# Shaping a minibinder against zebrafish LYR motif-containing protein 5B

Our target was LYR motif-containing protein 5B from the zebrafish, Danio rerio. Its binding site was mostly helical: a long stretch mixing leucines and aromatic rings with charged side chains, beside a hydrophobic patch and a short loop.

The target sequence: MANPFRAEVKQLYKALLFLGREYPKGADYFRERLRAAFAKNKDMRDPDKIKQLISRGEFVVKELEALYYLRKYRALKKRYYEAE

The starting minibinder, 94 residues long: GRRYSRRERRAIDREADRLARHLARLRRMARRGRSRRAIRRAIRRYLSRLPPADARAYAPRLFVPREGAYLPGGHGAFDFPELSPEEIRAVLRQ

Computed backbone of the complex, before any changes:
């Protein structure tokens, strides 16, 4: 029987991998940590724990997106001040 | 790329450190089961220290973790890819 969360987990993994490309310690470092975290949970079968792990991963996605946005906001703010 | 003077870099570093500590605190509050109300108060307190334009930019990017997003005891199963305070600072300094 296929894992009913398979598509969700796959999309989460892809989102994290993409966001890890700009990770300060490097994309390879982030990818290895990501692989290790997902490998530890590859056999998890408890639906509630799987949902909890997905929620935790989605929180990390939102954190990375927010941080990259704020980095961009800071750069744009500087350009506006210099243009004056 | 993005070029900053030495003075600007120091200001960015101070801001990044404050934000990184704040985000780490929010994660600890969530792990300890603090209420969503308490976490929202911590967010509002942090935002009140920022210039108004910055607070408006930051507010939609600071959010309360969904209930159950953290496992008690920091199970190694998903200890990362969570960002450490040092990693948060590194992102913000780029």
């Amino acid at each position: 029987m296929a894992n009913p969360f398979r598509a969700e987990v796959k999309q989460l993994y892809k989102a994290l991998l993409f966001l890890g490309r700009e990770y300060p310690k490097g994309a390879d470092y982030f990818r290895e940590r990501l692989r290790a975290a997902f490998a530890k949970n590859k056999d998890m079968r408890d639906p509630d724990k799987i949902k909890q792990l997905i929620s935790r991963g989605e929180f990390v996605v939102k954190e990375l997106e927010a941080l990259y946005y704020l980095r961009k906001y800071r750069a744009l703010k500087k350009r506006y001040y210099e243009a004056e | 790329g993005r070029r900053y003077s030495r003075r600007e870099r120091r200001a960015i570093d101070r801001e990044a450190d404050r934000l990184a500590r704040h985000l780490a605190r929010l994660r600890r509050m969530a792990r300890r089961g603090r209420s969503r109300r308490a976490i929202r108060r911590a967010i509002r307190r942090y935002l009140s220290r920022l210039p108004p334009a910055d607070a408006r930019a930051y507010a939609p990017r600071l959010f309360v973790p969904r209930e159950g997003a953290y496992l008690p005891g920091g199970h190694g199963a998903f200890d990362f890819p969570e960002l450490s305070p040092e990693e948060i600072r590194a992102v913000l300094r780029q």

All the structures and binding outcomes here were predicted by computation, and none was measured in an experiment. A script chose the replacements, and each candidate was built on the best design so far and compared with it.

## The binder's long loop and its surroundings

The first candidate changed binder phenylalanine 80 to tryptophan and was predicted to bind about as well as the start. In the binder's long loop, the phenylalanine had rested against target Val60. The larger ring also reached target Phe30 and Leu34, but the extra contact brought no clear benefit and the replacement was not kept.

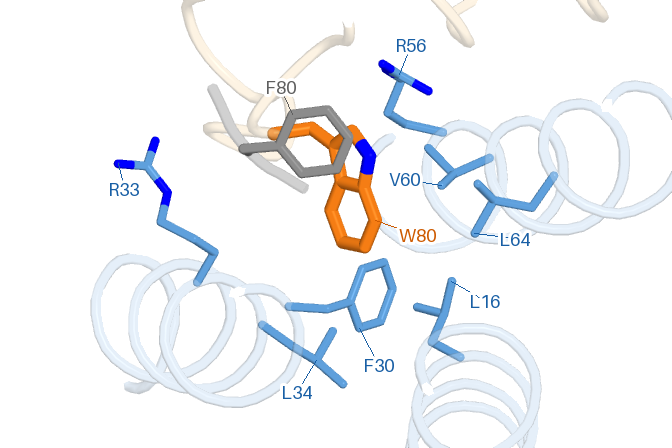
Binder phenylalanine 80 to tryptophan, with the old side chain gray, the new one orange, and target residues including Phe30, Leu34 and Val60 blue. Dashes in these pictures mark polar contacts in a single prediction; only those that persist from model to model count as bonds in the text.

Changing binder tyrosine 58 to leucine and glutamate 87 to phenylalanine made predicted binding far worse. The tyrosine, on the third helix, had lain against target Leu70 and Tyr73. The glutamate, on the fourth, had made a hydrogen bond to target Tyr23 and a salt bridge to Lys25, both impossible for a phenylalanine side chain. No reliable complex emerged, and either replacement could have been responsible.

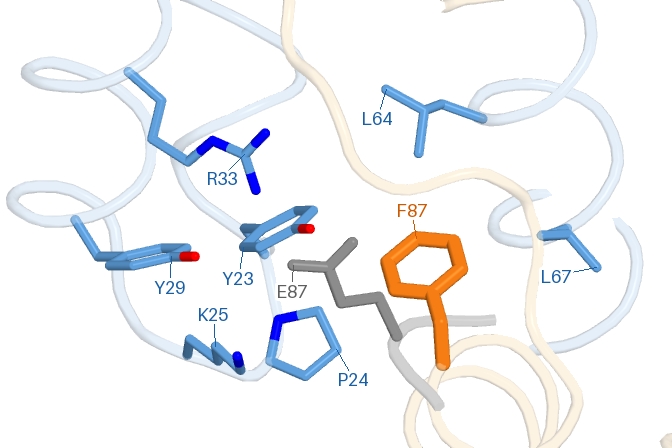
Binder glutamate 87 to phenylalanine, near target Tyr23, Pro24 and Lys25.

With binder arginine 27 to glutamate and alanine 69 to glutamate, the next candidate was predicted to bind far worse. The arginine, on the first helix, had paired with target Glu63, while the loop alanine had grazed target Ser55 and Arg56. Charge reversal may have turned attraction into repulsion, though the new arrangement was too uncertain to tell.

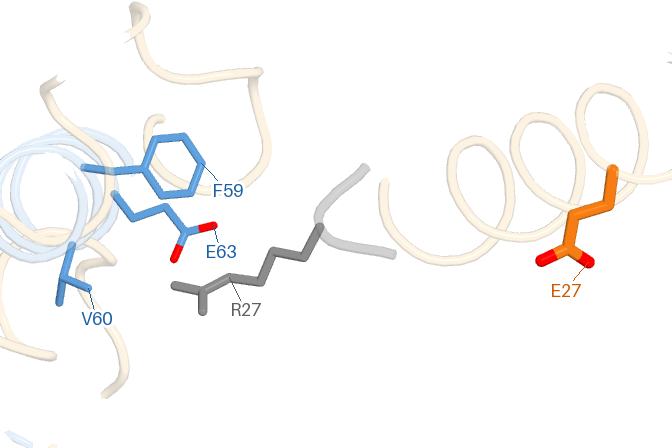
Binder arginine 27 to glutamate, overlaid on the earlier pose beside target Phe59, Val60 and Glu63.

Binder glycine 68 to arginine, with phenylalanine 78 to leucine, gave worse predicted binding. The glycine had only brushed target Gln52, but the phenylalanine had nestled among target Ala37, Phe38, Leu53 and Arg56. Leucine perhaps filled that pocket less fully, or arginine disturbed the loop; there was no dependable structure to consult.

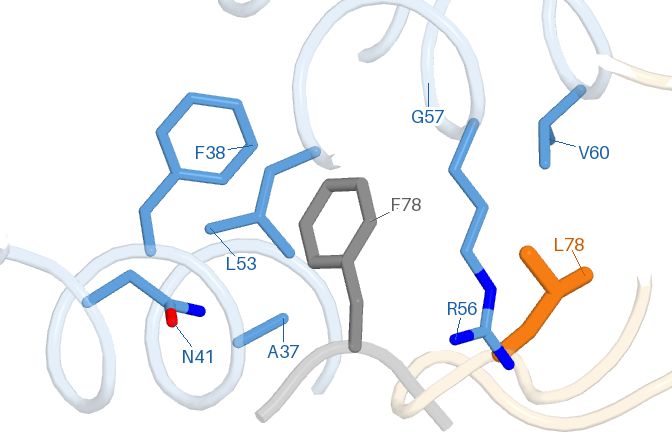
Binder phenylalanine 78 to leucine, overlaid on the earlier pose among target Ala37, Phe38, Leu53 and Arg56.

Next came binder arginine 66 to aspartate and phenylalanine 80 to leucine, and predicted binding hardly moved. A salt bridge to target Glu58 became a meeting of negative charges, while the leucine kept target Val60 and added Leu16 and Leu34. The effects may have cancelled, or both may have been small.

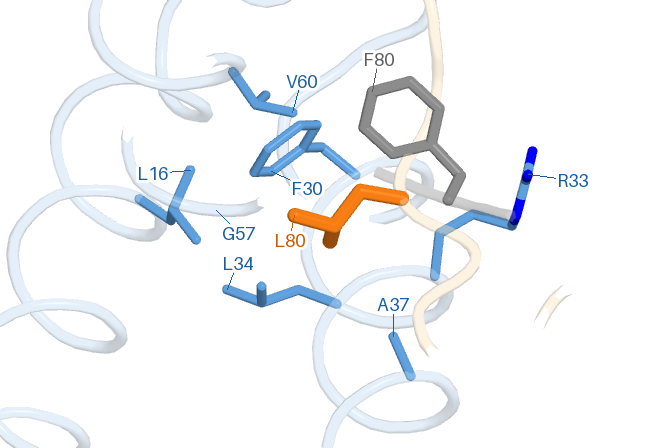
Binder phenylalanine 80 to leucine, near target Leu16, Leu34 and Val60.

Changing binder arginine 3 to methionine left predicted binding about the same. This residue near the chain's start lost its backbone hydrogen bond to target Lys78 and found no lasting partner, suggesting that the bond mattered little.

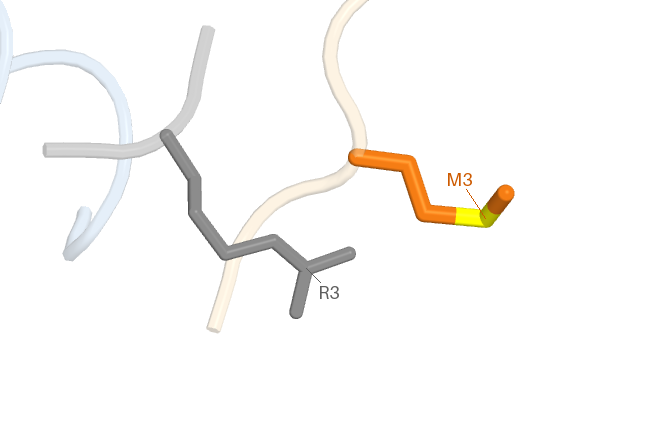
Binder arginine 3 to methionine, with the old binder overlaid on the new pose and no target residue near enough to draw.

The candidate with binder glycine 68 to serine and tyrosine 70 to phenylalanine was predicted to bind much as before. The serine gained a hydrogen bond to target Ser55, while the ring stayed on target Phe59 but left Arg56. Other loop contacts with that arginine were reshuffled, and the starting design remained the best so far.

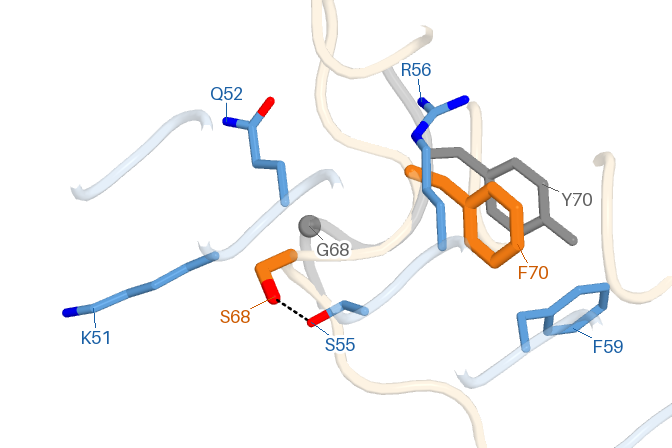
Binder glycine 68 to serine and tyrosine 70 to phenylalanine, near target Ser55, Arg56 and Phe59.

With binder alanine 77 to proline, the design was predicted to bind better. The alanine's backbone hydrogen bond to target Asn41 disappeared, and the proline merely skimmed target Arg56, so local contacts did not explain the gain. Proline restricts the backbone and may have steadied the loop. Farther away, binder Tyr58 gained a hydrogen bond to target Arg74. This replacement was carried forward.

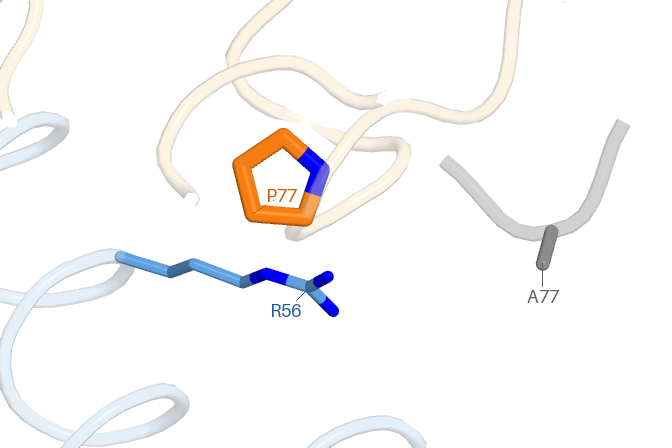
Binder alanine 77 to proline beside target Arg56, with the old binder overlaid on the new pose.

## The binder's third helix and the loop beyond it

Binder arginine 61 to asparagine, together with proline 81 to isoleucine, was predicted to make binding worse. The arginine had stretched across target Ala66, Tyr69 and Leu70, and the shorter asparagine missed Leu70. The proline had by now only grazed target Tyr23, whereas isoleucine reached target Phe30 and Val60. The binder also shifted on the target.

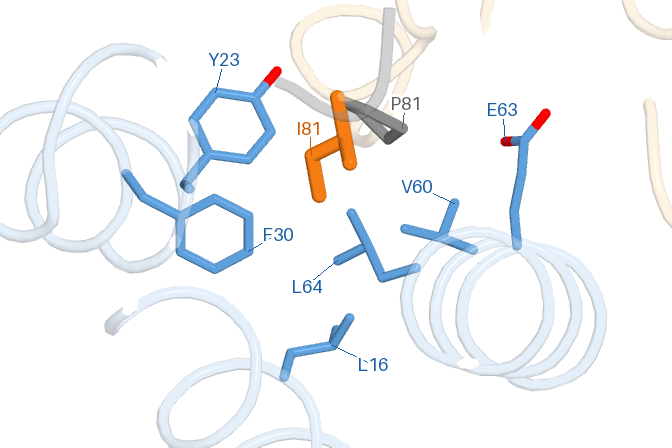
Binder proline 81 to isoleucine, near target Tyr23, Phe30 and Val60.

After binder arginine 2 to glycine and tyrosine 58 to valine, predicted binding was far worse. The arginine had scarcely met the target's tail, but the tyrosine had covered target Leu70 and Tyr73 and hydrogen-bonded to Arg74. Losing the ring and its hydroxyl seemed the likelier cause, although this candidate could not be placed with confidence.

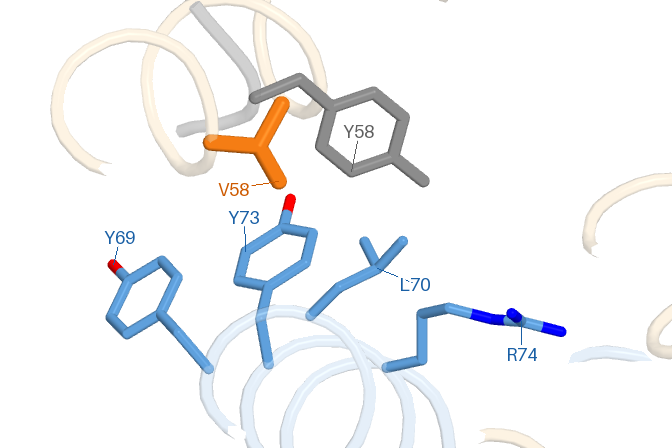
Binder tyrosine 58 to valine, near target Leu70, Tyr73 and Arg74.

On its own, binder arginine 61 to asparagine gave far worse predicted binding. The modelled complex became unreliable, suggesting that arginine's long reach over target Ala66, Tyr69 and Leu70 mattered; its hydrocarbon stem can serve as a packing surface. The same replacement had cost less alongside binder Ile81, a hint that the isoleucine helped.

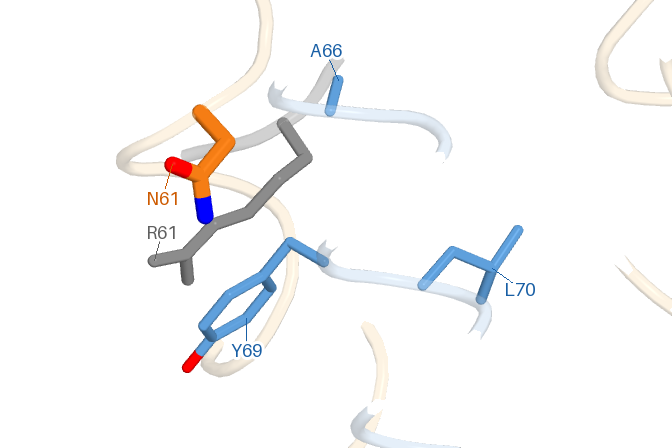
Binder arginine 61 to asparagine, near target Ala66, Tyr69 and Leu70.

A candidate combining binder phenylalanine 63 to glutamate with aspartate 79 to glutamate was predicted to bind worse. The ring had touched target Phe59, Lys62, Glu63 and Ala66, and its replacement kept only Lys62. Binder position 79 traded a backbone hydrogen bond to target Arg33 for a salt bridge to Lys40, which perhaps could not repay the lost packing.

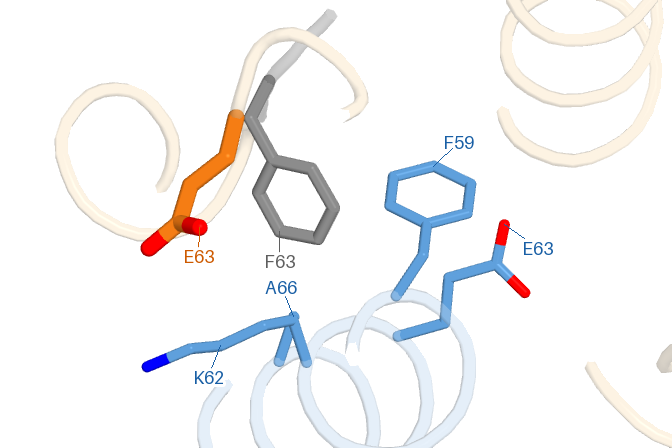
Binder phenylalanine 63 to glutamate, near target Phe59, Lys62, Glu63 and Ala66.

Changing binder arginine 27 to isoleucine and alanine 57 to tryptophan left the design predicted to bind far worse. Isoleucine could not preserve the salt bridge to target Glu63, and tryptophan put a bulky ring where a methyl group had met target Tyr73. Lost attraction and crowding were both plausible, but no trustworthy structure distinguished them.

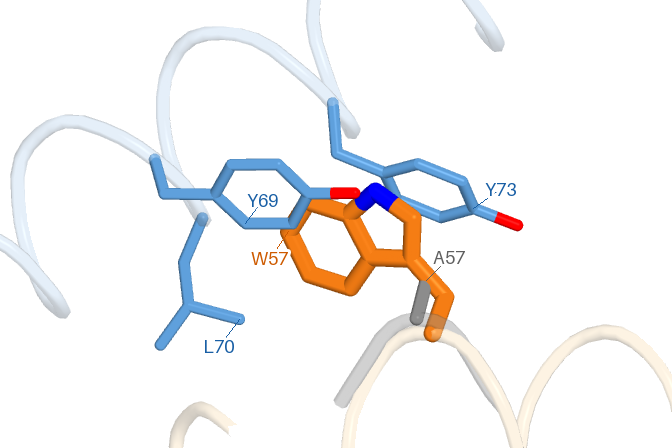
Binder alanine 57 to tryptophan, overlaid on the earlier pose beside target Tyr69, Leu70 and Tyr73.

Binder glycine 76 to aspartate, with proline 81 to isoleucine, gave better predicted binding. Where glycine had lacked a stable partner, aspartate formed a salt bridge with target Arg56. Isoleucine turned a glancing contact with target Tyr23 into a backbone hydrogen bond, and its branched side chain settled against the hydrophobic Phe30, Val60 and Leu64 of the target. Both replacements may have contributed, and both joined Pro77 in the best design so far.

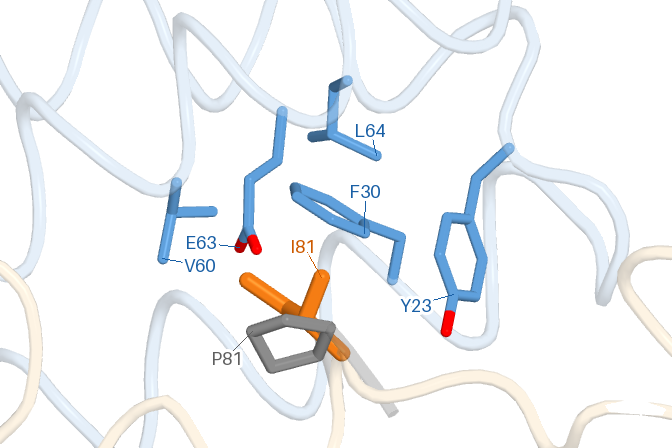
Binder proline 81 to isoleucine, among target Tyr23, Phe30, Val60 and Leu64.

## Along the target's long helical face

With binder arginine 61 to asparagine and glutamate 82 to aspartate, predicted binding was worse. Asparagine again fell short of target Leu70. The glutamate had only brushed target Tyr23, and the aspartate found a salt bridge with target Arg56, apparently too little to compensate.

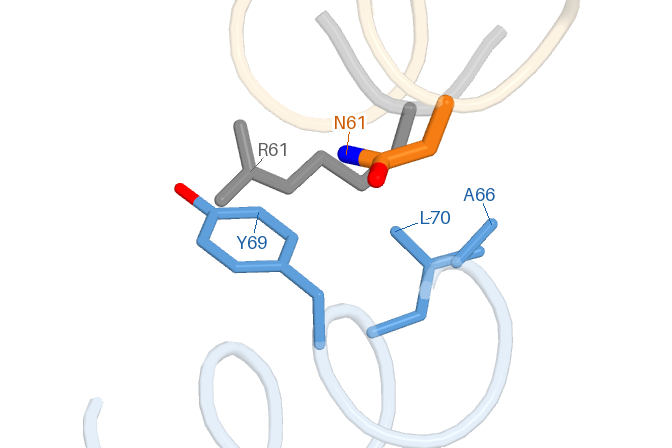
Binder arginine 61 to asparagine, beside target Ala66, Tyr69 and Leu70.

The candidate carrying binder alanine 57 to isoleucine and arginine 61 to phenylalanine was predicted to bind far worse. Isoleucine touched target Tyr69 as well as Tyr73. Phenylalanine kept target Ala66 and Tyr69 but exchanged Leu70 for Glu65. Shape seemed to count for more here than added hydrophobicity.

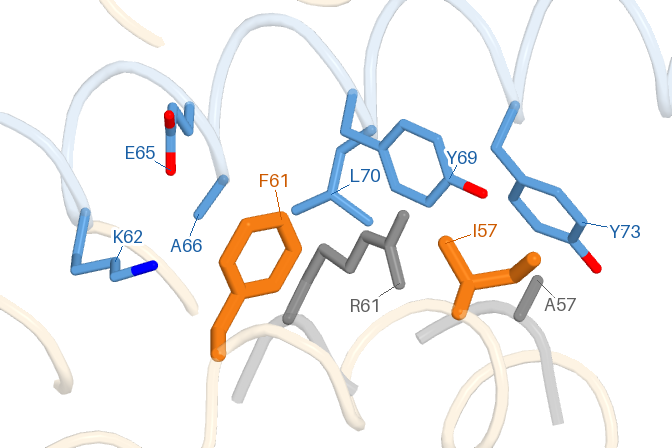
Binder alanine 57 to isoleucine and arginine 61 to phenylalanine, near target Glu65, Tyr69, Leu70 and Tyr73.

Then came binder glutamate 15 to tyrosine and alanine 57 to leucine, with far worse predicted binding. The glutamate had made only marginal contact with target Arg74, while the alanine had sat against target Tyr73. No credible arrangement emerged, but enlarging that alanine was again a suspect.

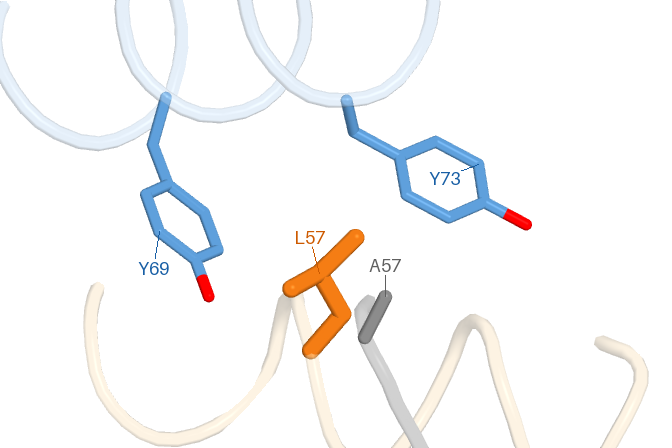
Binder alanine 57 to leucine, near target Tyr69 and Tyr73.

Changing binder proline 65 to tyrosine and glutamate 82 to aspartate produced a candidate predicted to bind better. The tyrosine kept proline's contact with target Phe59 and also lay against target Glu63, hydrogen-bonding to it. Position 82 went from grazing target Tyr23 to sitting near the like charge of Glu63. The contacts therefore pointed toward the tyrosine, though it was never tried alone. Both replacements were kept.

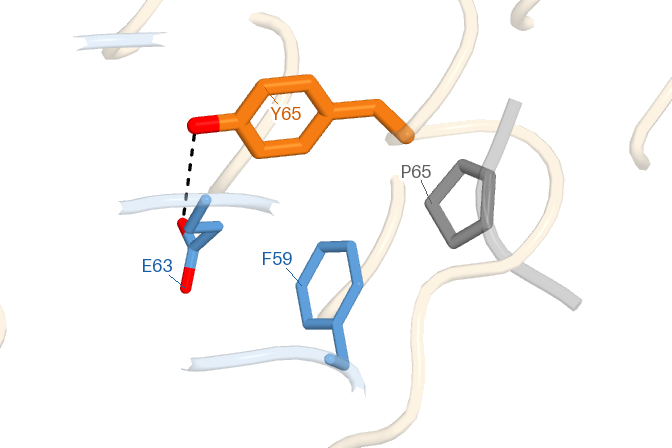
Binder proline 65 to tyrosine, beside target Phe59 and Glu63.

## The whole interface

That candidate was the best overall, predicted to bind far better than the start and with a confidently modelled interface. Its new residues were Tyr65, Asp76, Pro77, Ile81 and Asp82.

The final sequence: GRRYSRRERRAIDREADRLARHLARLRRMARRGRSRRAIRRAIRRYLSRLPPADARAYAPRLFVYREGAYLPGGHDPFDFIDLSPEEIRAVLRQ

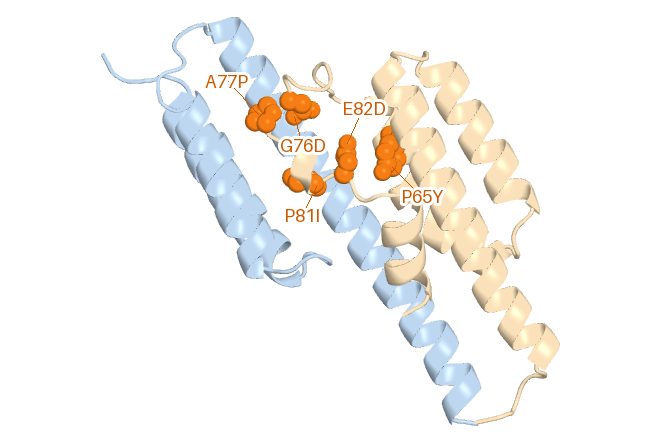
The final complex, with the target pale blue, the binder pale orange and side chains that differ from the start as orange spheres.

So what did this target want? Along its helical face, the predictions favored a small alanine at binder position 57 against target Tyr73, a tyrosine at 58 spanning target Leu70, Tyr73 and Arg74, and a long arginine at 61 reaching Leu70. Near target Phe59 and Glu63, they favored a design with tyrosine at 65, offering both a ring and a hydrogen-bond donor.

In the binder's loop, the favored combination was an acid at 76 facing target Arg56, proline at 77, phenylalanine at 78 in the pocket by target Phe38, and a branched hydrophobic side chain at 81 against target Phe30, Val60 and Leu64. Position 80 tolerated hydrophobic side chains of different sizes.

The predictions argued most directly against shortening binder Arg61 to asparagine. They also disfavored candidates that enlarged binder Ala57, removed the rings at 58, 63 or 78, or gave up the positive charge at 27, although each of those warnings came from paired replacements.